# Designing a minibinder for ThiS

The target is the sulfur carrier protein ThiS from Sphingomonadales.

Target sequence: MEKPYMAAGRQAQRRLMVYDGTASIRVNGSHRRVRQGMTVAELALELGLEPTRVAVERNLEIVPRSTLAEVVIQDGDDFEIVTFVGGG

Starting binder sequence: MKLSKKELKELLEEVKVIFSSRLEKLREAREDEENDKEEIKEMAEQLKKRIEAWEEYFKEQAGDDKEKKELVEEVFELLKKIVEKVMKEAQ

In silico complex, binder last:
Amino acid sequence: MEKPYMAAGRQAQRRLMVYDGTASIRVNGSHRRVRQGMTVAELALELGLEPTRVAVERNLEIVPRSTLAEVVIQDGDDFEIVTFVGGG
Amino acid sequence: MKLSKKELKELLEEVKVIFSSRLEKLREAREDEENDKEEIKEMAEQLKKRIEAWEEYFKEQAGDDKEKKELVEEVFELLKKIVEKVMKEAQ
Repeated sequence: MEKPYMAAGRQAQRRLMVYDGTASIRVNGSHRRVRQGMTVAELALELGLEPTRVAVERNLEIVPRSTLAEVVIQDGDDFEIVTFVGGG
Repeated sequence: MKLSKKELKELLEEVKVIFSSRLEKLREAREDEENDKEEIKEMAEQLKKRIEAWEEYFKEQAGDDKEKKELVEEVFELLKKIVEKVMKEAQ
């Protein structure tokens, strides 16, 4: 797909960030890219956390812990992920 | 599903640690002359909104349990005082 004629340089930059099948998100204040279709539970696993032992705030709204495997990450999501202290 | 008292205490400790750390980083960033003063104020306002969202969640989790409500109130009174200090100094 060619975009130079579009003459919408700002538009082309945004499309480039989306075209590779990844979503650009923020987690605990840091930028991160994840595959499109990834769930919040999978994100927790990538962070080395157990999905059953985290609490997640997404775009200023808490995500119920029981739904983490059903919530699909969207481009531009801003997460705060907190893990319960445990183990030991 | 509501958190048990044990779960609530554990999560409150983590929330307190995480947000205190982020607030301290904002205080340090403000002392750096290279950083945009208005941008730091905007970051503090966003962090305040996140703290308020967590406070609302914890109040819901505490329900009518007086001891849980007091634990939540203690943590968030502390965090709010720190936020106000950071924001006041950005004026």

All structures and binding effects described here are computed estimates, and only experiments could confirm them.

## Step 1: A53L+Y57L

In the binder's second helix, A53 rests against target L60 and Y57 against target I62. What happens when both become leucine?

Predicted affinity decreases sharply, and no reliable bound arrangement emerges. Leucine may crowd position 53 or cover less surface than the ring at 57, but the pair cannot separate these possibilities. The starting design remains the parent sequence, on which the next step builds.

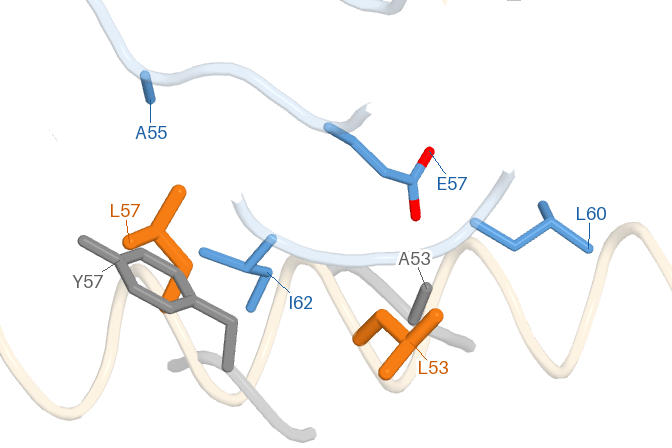
A53L+Y57L near target A55, E57, L60 and I62, with old side chains gray, new ones orange and target residues blue. Only one of the repeated predictions is pictured each time, with dashes for its possible hydrogen bonds; the text goes by what most predictions agree on, which may be fewer bonds.

## Step 2: E14L+R50S

Binder E14, in the first helix, touches target V82 and V85. R50, in the second, forms salt bridges with target E57, D78 and E80. How do leucine and serine compare?

The pair is predicted to diminish binding and is dropped. The binder's placement becomes uncertain, plausibly because the acidic patch loses a positive partner.

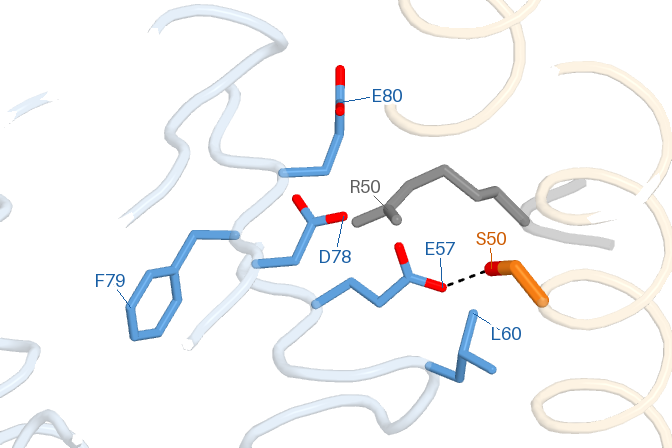
R50S beside target E57, L60, D78, F79 and E80.

## Step 3: L11I

On the binder's first helix, L11 nestles against target A55, V82 and F84. Does switching to its isomer matter?

Predicted affinity decreases, so leucine stays. There is no dependable complex to inspect, but isoleucine branches closer to the backbone and may fit this hydrophobic patch less well.

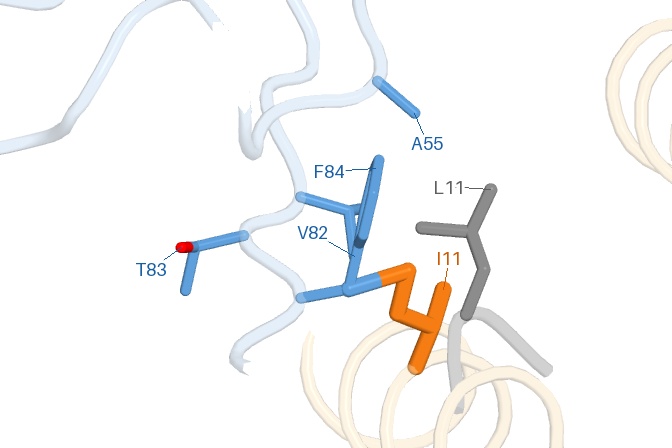
L11I with target A55, V82, T83 and F84.

## Step 4: E14R+R50S

Serine again replaces binder R50, the partner of target E57, D78 and E80. What if binder E14, beside target V82 and V85, now becomes arginine?

Predicted affinity is about unchanged, and the parent sequence is retained. S50 hydrogen-bonds to target E57, while binder R14 and E10 bond to the backbone of target T83 and V85, respectively. Only position 14 differs from step 2, suggesting that these backbone bonds help offset the lost salt bridges.

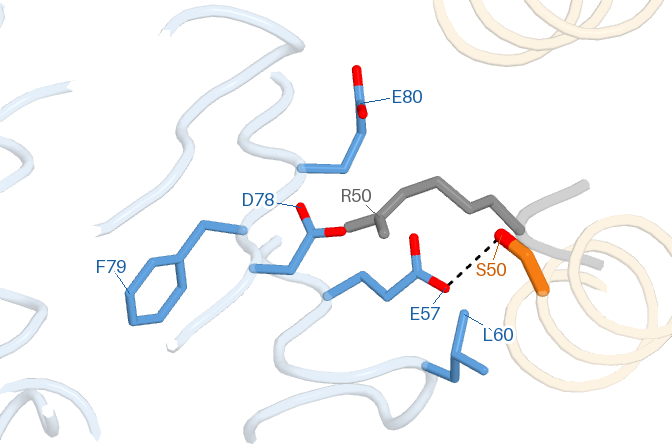
R50S facing target E57, L60, D78, F79 and E80.

## Step 5: L11E

How does glutamate fare in place of binder L11, against target A55, V82 and F84?

It is predicted to diminish binding greatly and is discarded. No clear docking position emerges, probably because burying a charge among nonpolar side chains costs it favorable interactions with water.

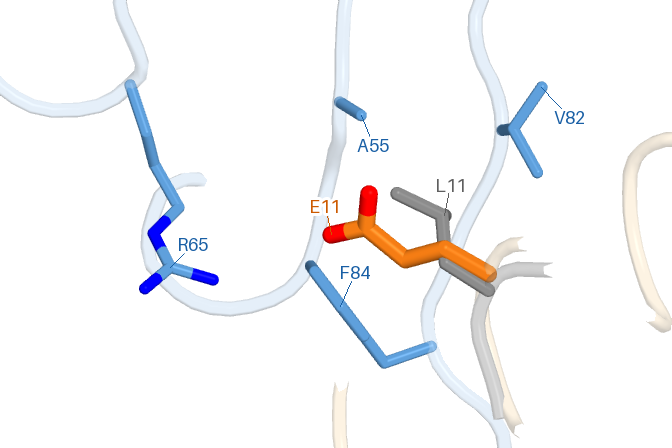
L11E laid onto the earlier design's pose, near target A55, R65, V82 and F84.

## Step 6: L11I+A53D

Binder L11 meets target A55, V82 and F84, while binder A53 meets target L60. What follows from pairing isoleucine at 11 with aspartate at 53?

Predicted affinity decreases, and neither substitution is kept. The bound geometry is unresolved. Aspartate seems an awkward neighbor for leucine, but L11I alone already causes a decline, so the share due to A53D is unknown.

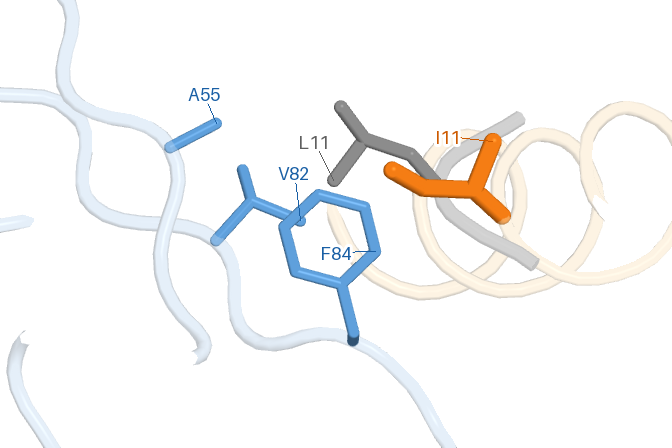
L11I overlaid on the earlier design's pose, with target A55, V82 and F84.

## Step 7: E7F+W54L

Binder E7, in the first helix, only grazes target F84. W54, in the second, spans target A55, V56, E57, I62, E80 and V82. What do phenylalanine and leucine do here?

Predicted affinity decreases steeply, so the parent sequence stands. No convincing complex is found. Leucine probably cannot fill the space left by tryptophan, although E7F may also contribute.

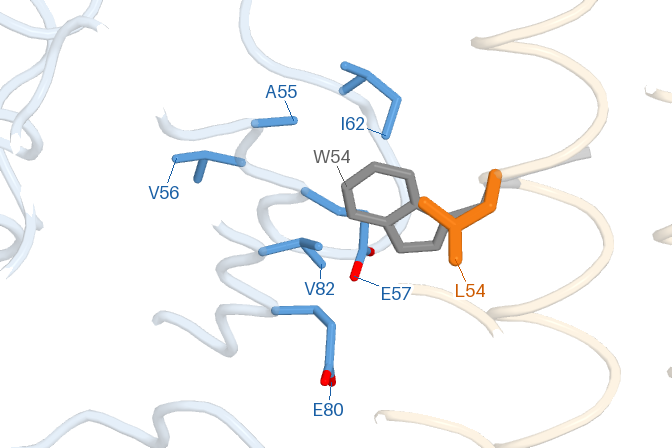
W54L placed on the earlier design's pose, among target A55, V56, E57, I62, E80 and V82.

## Step 8: K49R

K49, in the binder's second helix, leans on target L60. Does arginine behave differently?

Predicted affinity holds roughly steady, and lysine stays. Arginine touches the same leucine, suggesting that either long side chain can supply this contact.

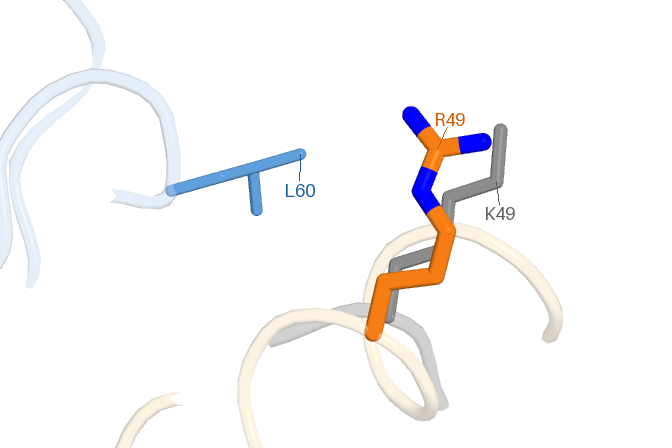
K49R next to target L60.

## Step 9: E10Q

E10, in the binder's first helix, lightly brushes target F84 and V85. What is the effect of a neutral side chain of similar size?

E10Q is predicted to boost binding and joins the parent sequence. Glutamine merely skims target F84, so the contacts do not explain the gain. Removing a charge near nonpolar residues may help.

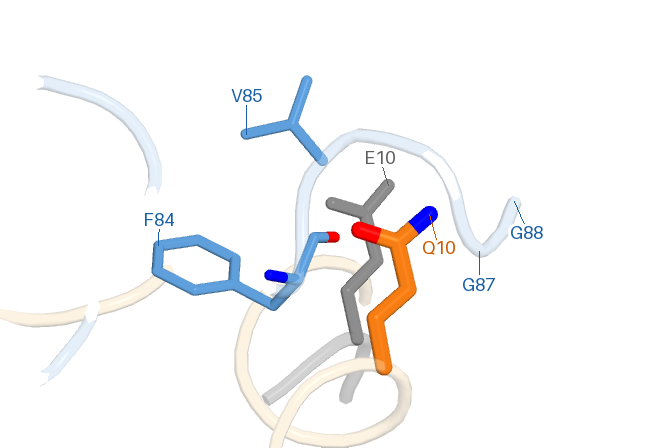
E10Q near target F84, V85, G87 and G88.

## Step 10: I18E+W54R

Binder I18, in the first helix, touches target V82, and binder W54 covers the surface around target I62 and V82. What happens when both become charged?

A large decrease in predicted affinity rules the pair out. The binder has no well-defined placement, likely because charges replace hydrophobic packing, though neither substitution is tested alone.

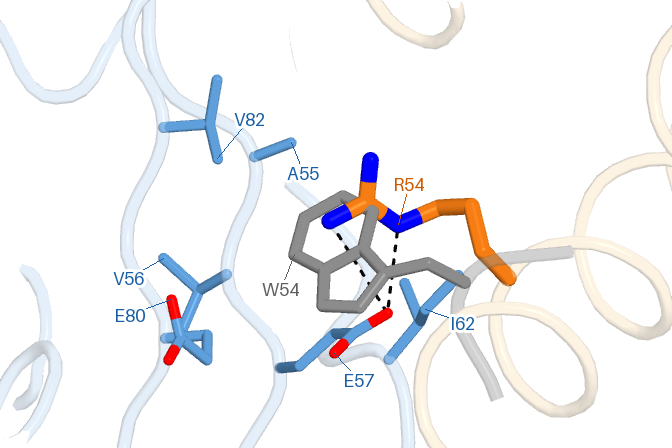
W54R among target A55, V56, E57, I62, E80 and V82.

## Step 11: E14S+Q46Y

Binder E14 now touches target V82, while Q46, in the second helix, has no lasting target contact. What do serine and tyrosine change?

Predicted affinity increases, and both are carried forward. S14 hydrogen-bonds to the backbone of target T83 and V85, and Y46 lies against target L60. Binder R50 also gains packing with target E57 and E80. Either the backbone bonds or the added packing could account for the improvement.

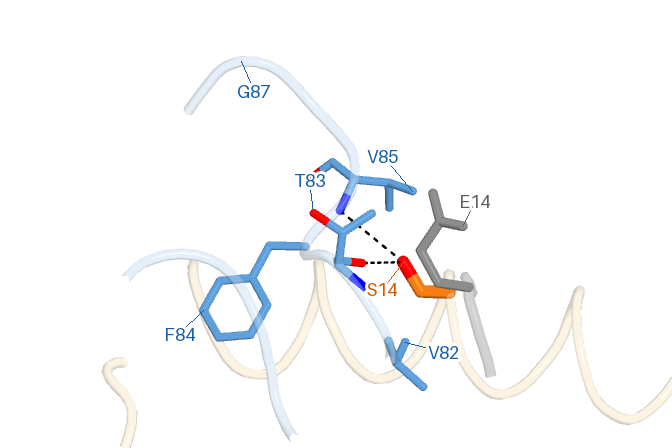
E14S alongside target V82, T83, F84, V85 and G87.

## Step 12: A44V+W54F

A44, in the binder's second helix, makes no steady target contact. W54 fills its broad site and now hydrogen-bonds to target E57. How do valine at 44 and a smaller aromatic ring at 54 perform?

Together they are predicted to diminish binding substantially, leaving the parent sequence unchanged. F54 still touches target E57, I62, E80 and V82, but loses A55, V56 and the hydrogen bond. V44 stays out of the interface, making W54F the likelier cause.

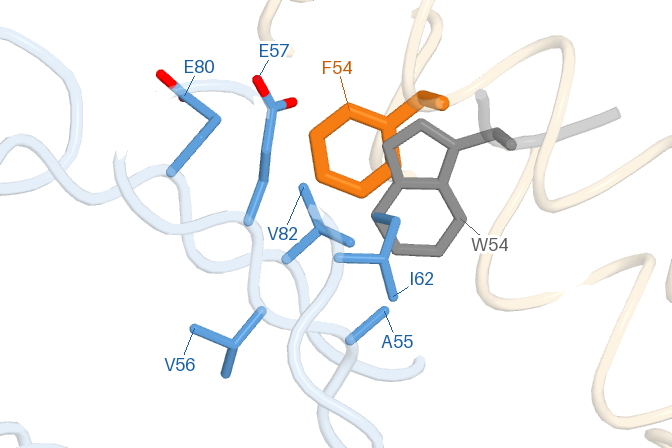
W54F with target A55, V56, E57, I62, E80 and V82.

## Step 13: I18M+R22D

In the binder's first helix, I18 contacts target V82, while R22 forms a salt bridge with target E80 and a hydrogen bond to the backbone of target N28. What comes of methionine at 18 and aspartate at 22?

Predicted affinity decreases markedly, and the pair is set aside. With no trustworthy complex, the cause is uncertain, but aspartate would break the salt bridge and could repel target E80.

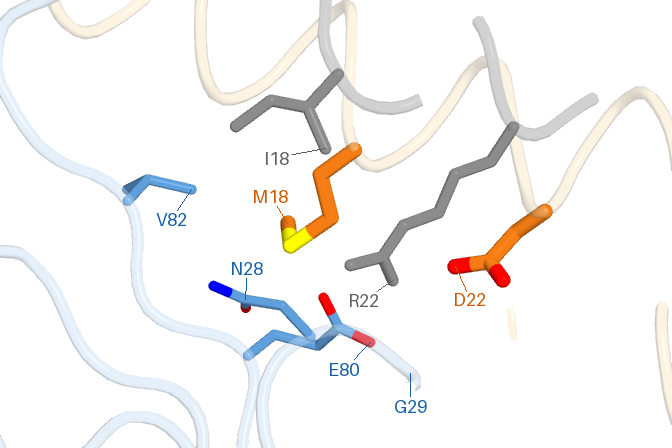
I18M+R22D near target N28, G29, E80 and V82.

## Step 14: M43E+A53V

On the binder's second helix, M43 has no regular target partner and A53 touches target L60. How does the design respond to glutamate and valine?

This pair is predicted to boost binding, so both enter the parent sequence. E43 forms a salt bridge with target R26, and V53 reaches target I62 as well as L60. Charge pairing and fuller hydrophobic packing may each contribute.

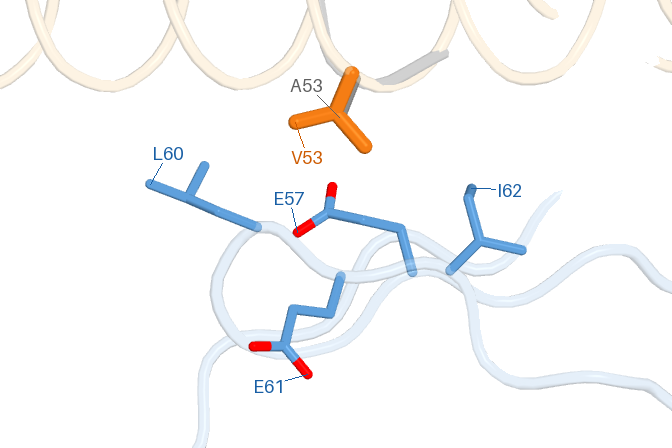
A53V with the old binder laid onto the new pose, near target E57, L60, E61 and I62.

## Step 15: W54F

Binder W54 still contacts target A55, V56, E57, I62, E80 and V82, with a hydrogen bond to E57. What does phenylalanine do on its own?

Predicted affinity decreases sharply, and tryptophan is retained. The hydrogen bond and the contacts with target A55 and V56 disappear again, suggesting that tryptophan's size and ring NH matter. Binder R22 also ends up near the similarly charged target R26.

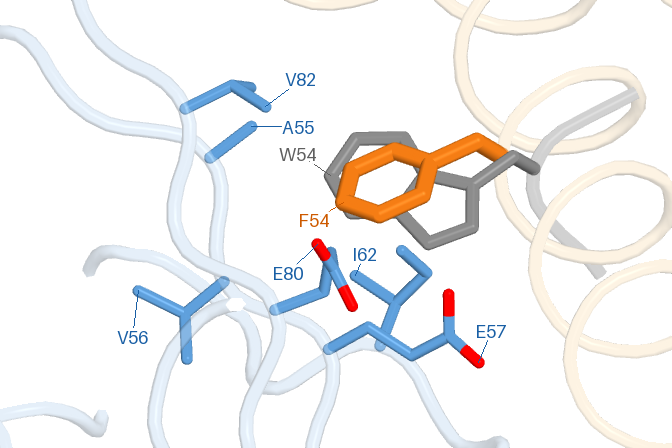
W54F against target A55, V56, E57, I62, E80 and V82.

## Step 16: R22Q+W54F

Binder R22 touches target N28 and pairs with target E80, while binder W54 hydrogen-bonds to target E57 within its broad site. What if glutamine at 22 accompanies phenylalanine at 54?

Predicted affinity decreases, though less severely than with W54F alone, and the parent sequence stays. Q22 keeps the contact with target N28 and hydrogen-bonds to E80, while F54 shows the same losses as before. Neutral glutamine may ease repulsion from target R26.

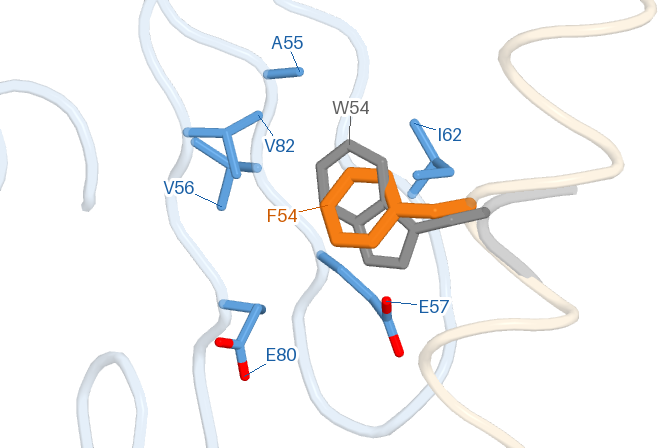
W54F surrounded by target A55, V56, E57, I62, E80 and V82.

## The final design and what ThiS favors

The best design carries E10Q+E14S+M43E+Q46Y+A53V. Its predicted affinity is far above that of the start, and its interface is modelled with confidence.

Final sequence: MKLSKKELKQLLESVKVIFSSRLEKLREAREDEENDKEEIKEEAEYLKKRIEVWEEYFKEQAGDDKEKKELVEEVFELLKKIVEKVMKEAQ

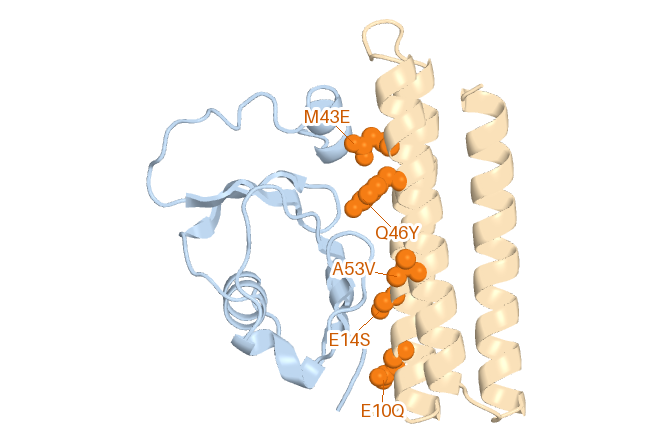
The whole final complex, with the target pale blue, the binder pale orange and side chains that differ from the start as orange spheres.

The predictions favor a hydrophobic center built on binder W54 and L11, the positions where single substitutions most clearly hurt. Tryptophan combines broad packing with a hydrogen bond to target E57, and leucine fits target A55, V82 and F84. Around them, binder I18 covers target V82, while Y46, V53 and Y57 offer nonpolar surface to the target's L60 and I62 patch.

At the edges, the predictions favor complementary polar groups, though this evidence comes from paired substitutions. Binder R50 and R22 face the acidic patch around target E80, binder E43 meets target R26, and binder S14 bonds to the backbone of target T83. Neutral Q10 helps on its own, and in the final complex it bonds to the backbone of target V85.

The predictions argue against a smaller residue at binder position 54 and against isoleucine or glutamate at 11. More tentatively, they disfavor charges facing target V82 and an acidic side chain facing target E80.